# Designing a minibinder for a histidine phosphatase family protein

The target is a histidine phosphatase family protein from Eubacteriales.

Target sequence: MKLLVTRHGETEWNKKNLILGRTDIPLNDTGIMQAKRLRDNIPFEFKYVFASPLKRTAMTAQIICENKDIEIKYDDRLIEMDFGIFEGKDRGDELYQKEKRKFFARFKHGESYFMVAQRVYNFLDEVIKEYVGENVLIVTHNGISRVIHTYFCDLENEEFAAYSLGNCEIKVYNID

Starting binder sequence: MPLTLEEILELLRRAAETHIPRHAVEEAKELIREMPDVPEEEKAAALREVERLWEESQRRRRERFRRR

The predicted pose of the binder on its target:
Amino acid sequence: MKLLVTRHGETEWNKKNLILGRTDIPLNDTGIMQAKRLRDNIPFEFKYVFASPLKRTAMTAQIICENKDIEIKYDDRLIEMDFGIFEGKDRGDELYQKEKRKFFARFKHGESYFMVAQRVYNFLDEVIKEYVGENVLIVTHNGISRVIHTYFCDLENEEFAAYSLGNCEIKVYNID
Amino acid sequence: MPLTLEEILELLRRAAETHIPRHAVEEAKELIREMPDVPEEEKAAALREVERLWEESQRRRRERFRRR
Repeated sequence: MKLLVTRHGETEWNKKNLILGRTDIPLNDTGIMQAKRLRDNIPFEFKYVFASPLKRTAMTAQIICENKDIEIKYDDRLIEMDFGIFEGKDRGDELYQKEKRKFFARFKHGESYFMVAQRVYNFLDEVIKEYVGENVLIVTHNGISRVIHTYFCDLENEEFAAYSLGNCEIKVYNID
Repeated sequence: MPLTLEEILELLRRAAETHIPRHAVEEAKELIREMPDVPEEEKAAALREVERLWEESQRRRRERFRRR
């Protein structure tokens, strides 16, 4: 079984280095091209696709699945973290950088990484159990990809804070 | 509002049902060590429980991937 994890293509807020959570921004032209390139270059066959229902992830998944007989399964557990008051701020914001290292503390008016991990790990446990021997594509967000990575790899605080998946970059986990 | 000792342990017990990430264990220990107005004996017991939950989570993770 392979779990193929990708992050949506570029949006205007990614290009501007802004913190992007629940704001439902679509792909920009670069993001569309990134998704088409990923579609043509995914190294493994897959029969099952799960995606976050946000526009940017839905558009990315739809492009990848173009001309494939595959139903995209949208799952709310894959929605990006709610960054609260940090939504739309510069990603270099000093307080944001300090707060993103914390597992238990919520972003003000948002989620904690504990809350995100609870829904993401629940999703992973279900998919790994149900799709034994199958390849599964997951189209999600950077914050979710960081949490997925902690399910498979032990990270120290600095490693967790630094882990990132590029737009339409793919990470493959072997589960056998 | 800061988390209480029991709130941290309850969150970790819930996480142990699926997975506790390593960085959460280190944060939990730091939070417990720095708590005001908690007897050192209670802190020590809580730190042992954090380690027990971590070890249980790691056993479940190894078993989950080994059964495949």

All structures and outcomes here are model predictions, and none has been checked by experiment.

## Helices 1 and 2 of the binder

Q: The first trial combines L11F, E17D and E27P. Binder L11 rests against target F104 and F114, while binder E17 has no steady partner. Binder E27 lies along target K102, F103 and F104, hydrogen bonding to the backbone of both phenylalanines. Should I expect these swaps to leave binding intact, or change it?

A: Change it, much for the worse, the model predicts. F11 reaches target F103, F114, A117 and Q118, and D17 still has no partner. P27 keeps only target F104 and loses the hydrogen bonds. Proline also strains helices, making it a likely culprit, though the swaps cannot be separated. The starting sequence remains the working design.

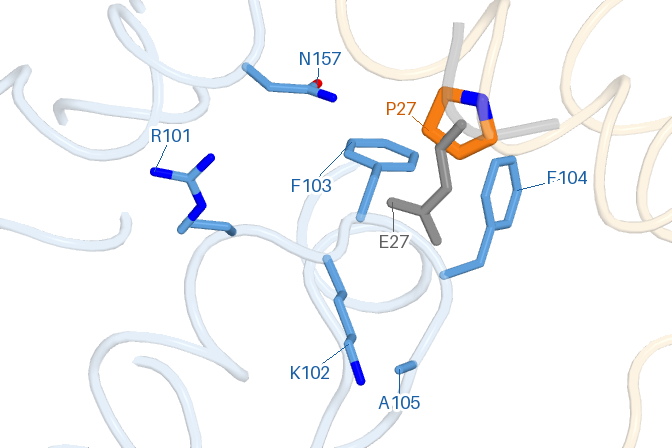
E27P near target K102, F103 and F104, with the old side chain gray, the new one orange and target residues blue, as in all close-ups. Dashes in these pictures mark polar contacts in a single prediction; only those that persist from model to model count as bonds in the text.

Q: Binder R22, in helix 2, covers target D154, L155 and E156 and forms a salt bridge with E156. With R22S, does the binder become less sticky?

A: Yes, it is predicted to be less sticky, and the swap is dropped. S22 hydrogen bonds to the backbone of target L155 but gives up the packing and the salt bridge. Serine is probably too short to cover this loop.

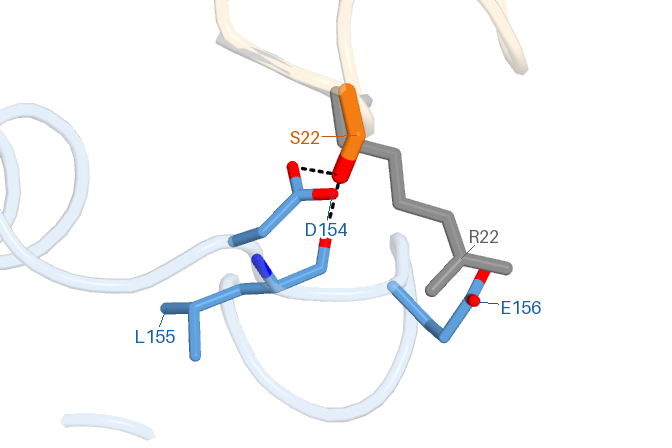
R22S beside target D154, L155 and E156.

Q: Next door, binder H23 touches target F103, T150, N157 and F160, and its backbone hydrogen bonds to that of target L155. Is H23R a neutral change for binding?

A: Yes, about neutral in the model, so the working design keeps H23. R23 holds on to target F103 and F160 and trades the L155 bond for one to the backbone of target R101. The gains and losses may simply cancel.

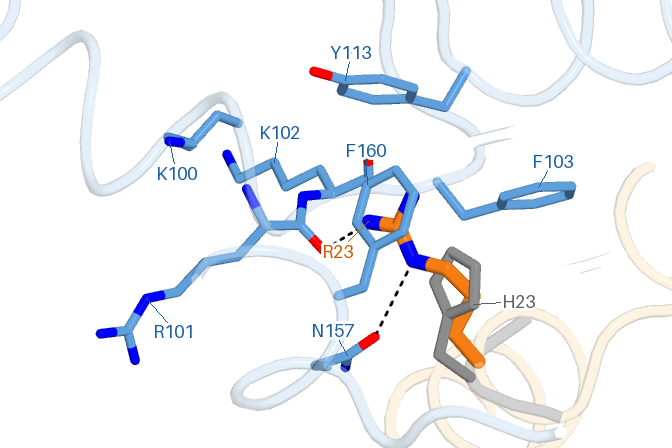
H23R among target R101, F103, N157 and F160.

Q: Binder A15, in helix 1, only grazes target F114. Does A15F improve complementarity at the interface?

A: No, predicted binding worsens, and alanine stays. F15 meets target F103, F114, A117, Q118 and Y121, but elsewhere binder R14 leaves target F114 and binder R64 loses its hydrogen bond to target Y151. The ring may wedge the partners out of position, so added contact need not mean a better fit.

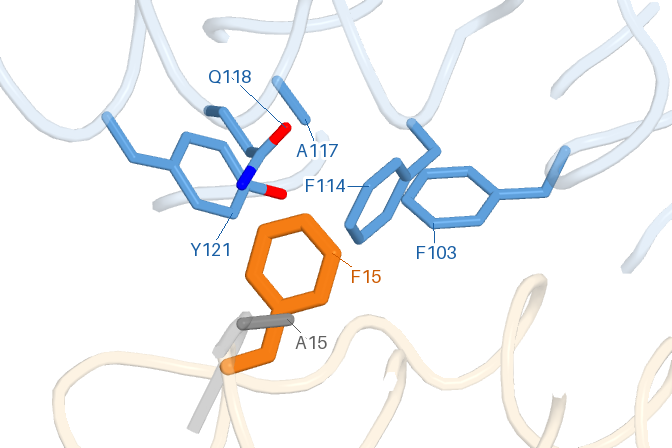
A15F facing target F103, F114, A117, Q118 and Y121.

Q: Return to binder H23, lodged among target F103, T150, N157 and F160. Should I expect H23V to leave binding intact, or change it?

A: Change it, for the better, by prediction, and V23 enters the working design. Valine lets go of target T150 but keeps the other neighbors and the backbone bond to target L155. A compact, nonpolar side chain probably suits the phenylalanines here, with no polar atoms to strip of water.

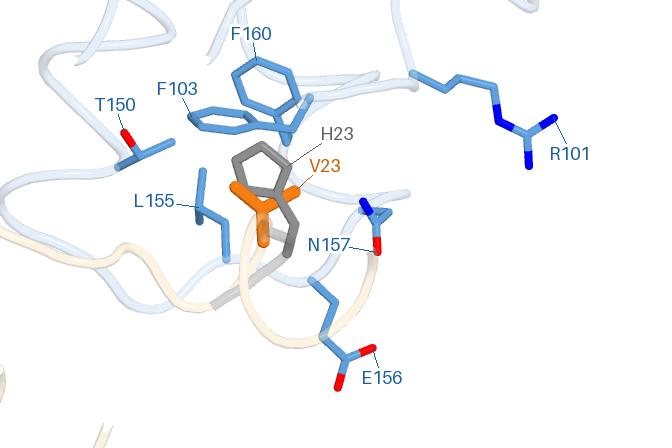
H23V near target F103, L155, N157 and F160.

## Helix 3 and the tail, alongside the other helices

Q: This trial joins V23F, E27V and R64N. Binder V23 nestles against target F103, N157 and F160, binder E27 bonds to the backbone of target F103 and F104, and binder R64, in helix 3, forms a salt bridge with target D125. Does the binder become less sticky?

A: Yes, far less sticky in the prediction, and all three swaps are discarded. F23 touches more of the target but loses the backbone bond to L155. V27 retains only target F104, and N64 has no lasting contact. Several polar links vanish together, so no single swap can be blamed.

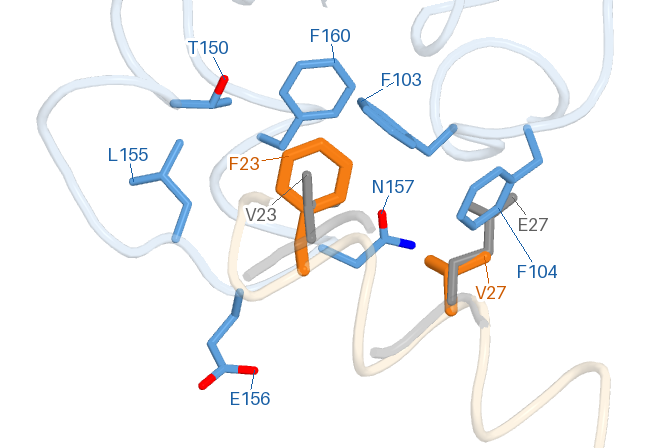
V23F and E27V near target F103, F104, L155 and F160.

Q: R68, at the binder's very end, just brushes target I128. Is R68M a neutral change?

A: Yes, computed binding is about the same, and R68 stays. M68 settles against target I128, a reasonable nonpolar pairing. A chain end is often mobile, which may limit what that contact is worth.

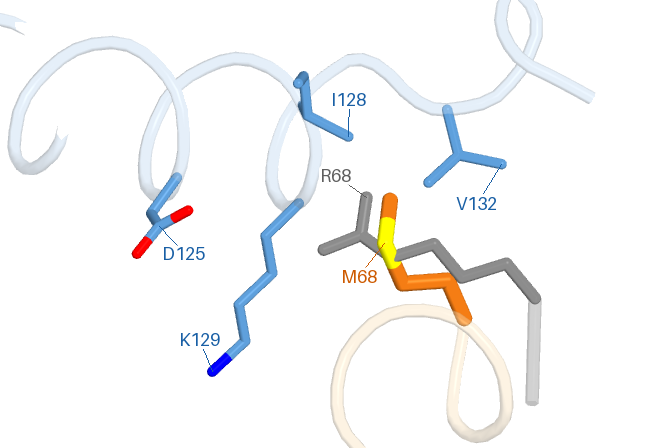
R68M near target D125, I128, K129 and V132.

Q: Now take L11K, R61H and F65L together. Binder L11 leans on target F104 and F114. In helix 3, binder R61 hydrogen bonds to the backbone of target Y151, and binder F65 touches target I128, Y151 and I175. Do these swaps improve complementarity?

A: Yes, predicted binding improves, and all three join the working design. K11 keeps both phenylalanine contacts, presumably through its hydrocarbon stem. H61 preserves the hydrogen bond and also rests against target Y151, while L65 touches only that tyrosine. A snugger fit around Y151 is plausible, but the credit belongs to the set.

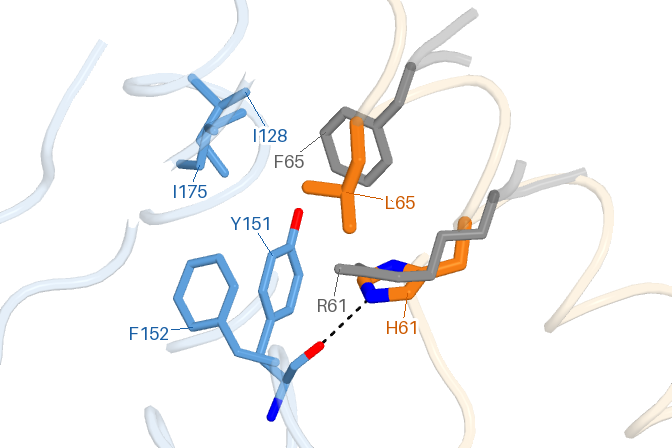
R61H and F65L near target I128, Y151, F152 and I175.

Q: The next trial combines H19F, P21I and H61W. In the loop after helix 1, binder H19 touches target Y121 and Y151 and hydrogen bonds to the backbone of target T150, while binder P21 sits against target F103 and Y121. Binder H61 touches and bonds to target Y151. Should I expect binding to stay intact, or change?

A: Expect a large change for the worse, so the swaps are left behind. The model can no longer place the binder reliably, leaving no new contacts to interpret. Phenylalanine lacks histidine's hydrogen bonding groups, isoleucine frees a loop that proline restrained, and tryptophan adds bulk. Any of these could contribute.

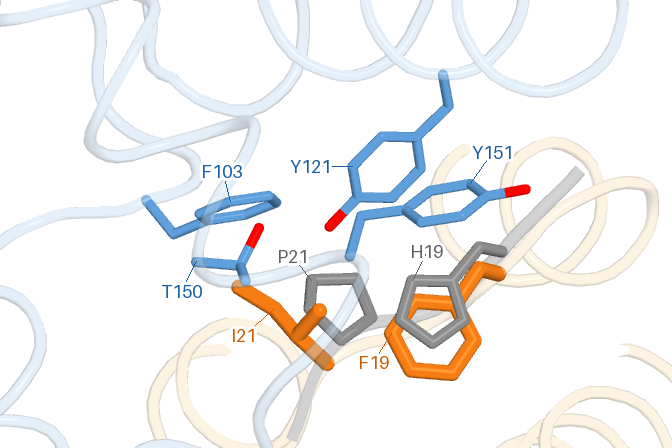
H19F and P21I near target F103, Y121, T150 and Y151.

Q: Binder Q58, in helix 3, makes only glancing contact with target D154. With Q58K, does the binder become less sticky?

A: No, it is predicted to be about equally sticky, and Q58 is retained. Despite the nearby negative charge, K58 finds no steady partner. It probably stays out in the solvent.

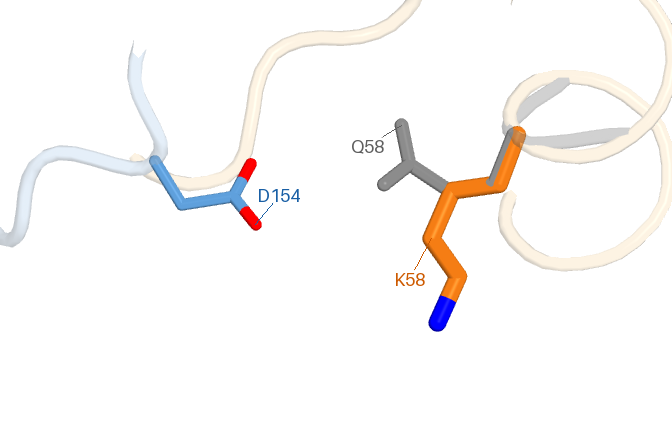
Q58K near target D154.

Q: Binder R64 lies against target D125 and forms a salt bridge with it. Is R64K a neutral change?

A: No, the model finds it beneficial, and K64 joins the working design. Lysine keeps both the packing and the salt bridge. Elsewhere, binder T18 now meets target Y121, while binder L12 leaves target F104. The slimmer side chain may let the binder settle differently, although these contacts do not clearly explain the gain.

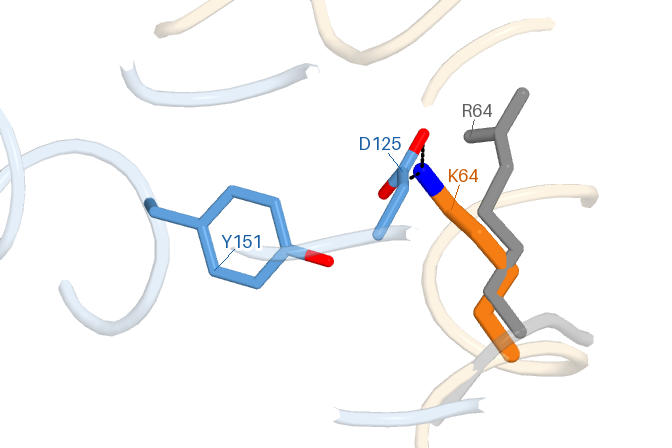
R64K beside target D125 and Y151.

## Around the target's aromatic patch and acidic loop

Q: Binder R14, in helix 1, now only skims target F114 and Q118. Does R14T improve complementarity?

A: No, predicted binding is essentially unchanged, so R14 stays. T14 retains a faint touch on target Q118. The arginine was apparently contributing little in this design.

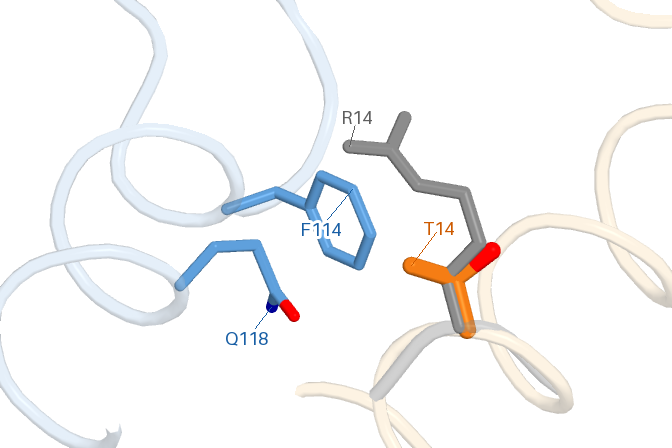
R14T near target F114 and Q118.

Q: In the working design, binder R22 lies across target D154 and L155, without its original salt bridge to target E156. Should I expect R22M to leave binding intact, or change it?

A: Leave it about intact, the model suggests, and R22 is kept. M22 covers the same residues with no charge at all. Set beside the loss with serine, this implies that length and packing matter more here than positive charge.

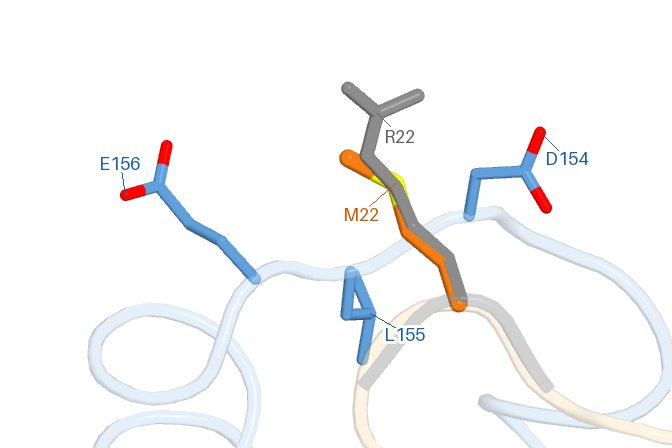
R22M beside target D154, L155 and E156.

Q: Consider R22I, E27M and L31N, all in helix 2. Binder R22 covers target D154 and L155, and binder L31 lightly touches target F104. Binder E27 lies along target K102, F103 and F104, hydrogen bonding to the backbone of both phenylalanines and now also to target N157. Does the binder become less sticky?

A: Yes, less sticky by prediction, so the set is dropped. I22 and N31 keep much the same contacts. M27 touches target F103, F104 and N157 without hydrogen bonding, and binder V23 loses its backbone bond to target L155. The missing glutamate is a likely cause, though it was never replaced alone.

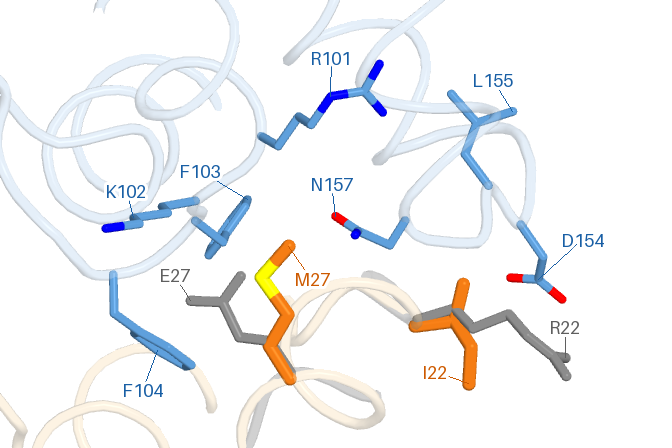
R22I and E27M near target F103, F104, D154, L155 and N157.

Q: Binder P21, in the loop leading into helix 2, fits against target F103, Y121 and T150. Is P21Y a neutral change?

A: No, it is predicted to be strongly detrimental, and proline stays. Y21 leaves target Y121, reaches target L155 and F160, and hydrogen bonds to the L155 backbone. Meanwhile, binder V23 loses its own bond to that backbone and its contact with F160. Tyrosine appears to intrude on its neighbor's site, and the loop may also miss proline's rigidity.

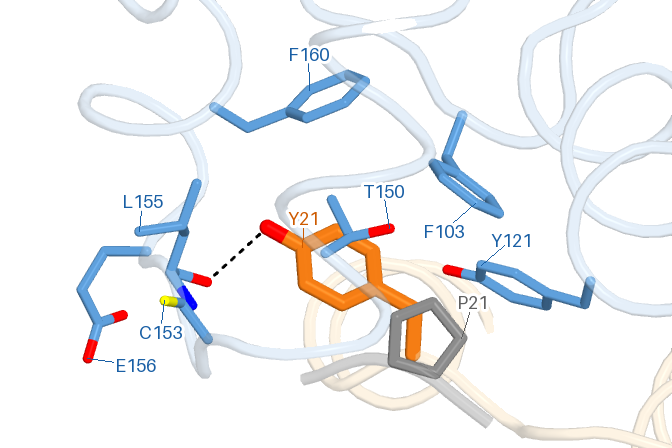
P21Y among target F103, Y121, T150, L155 and F160.

Q: Binder L3, in the opening loop, rests on target F104. Does L3F improve complementarity?

A: No, modelled binding stays about level, and L3 remains. F3 adds target A105, and binder L12 regains target F104. Leucine may already provide all the nonpolar cover that is useful at this edge.

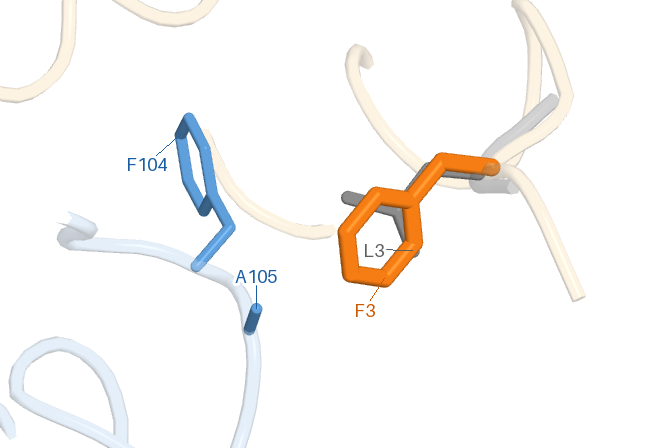
L3F beside target F104 and A105.

Q: Binder E26, in helix 2, makes slight contact with target N157. Should I expect E26D to leave binding intact, or change it?

A: Leave it roughly intact, according to the prediction, so E26 stays. D26 grazes target E156 instead. Binder V23 loses its contact with target N157 and its backbone bond to target L155, suggesting that this bond alone is not decisive.

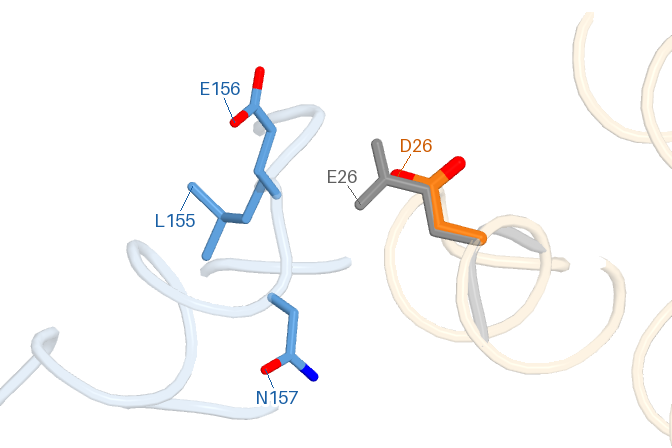
E26D near target L155, E156 and N157.

## What the target asks of a binder

The best design overall carries L11K, H23V, R61H, R64K and F65L. It is predicted to bind far better than the starting design, with a confidently modelled interface.

Final binder sequence: MPLTLEEILEKLRRAAETHIPRVAVEEAKELIREMPDVPEEEKAAALREVERLWEESQRRHREKLRRR

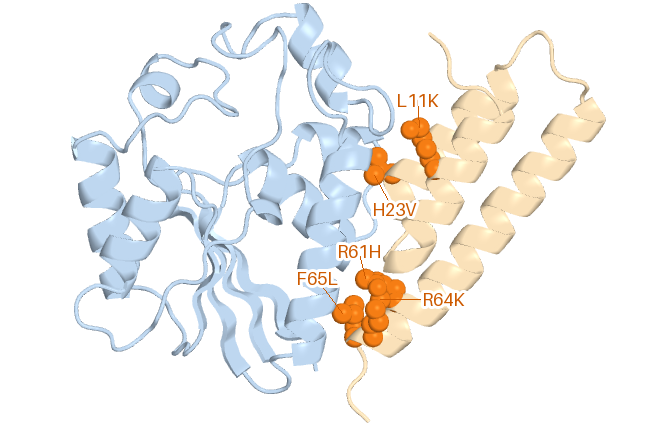
The whole final complex, with the target pale blue, the binder pale orange and side chains that differ from the start shown as orange spheres.

The predictions favor compact side chains against the target's aromatic residues. Binder P21 fits target F103, Y121 and T150, and binder V23 fits target F103 and F160. Binder L3, A28 and the stem of K11 cover target F104.

They also favor keeping well-placed polar groups: binder H19 bonding to the backbone of target T150, binder E27 to that of target F103 and F104, and binder H61 to that of target Y151. Each was replaced only in combination, so its individual worth is uncertain. Opposite target D125, lysine is preferred to arginine at binder position 64. Binder position 22 appears to need a long side chain over target D154 and L155, charged or not.

The models argue against large aromatic rings at binder positions 15 and 21, serine at 22, and combinations that strip away the hydrogen bonds at 27. The swaps tried at binder positions 3, 14, 26, 58 and 68 make little predicted difference.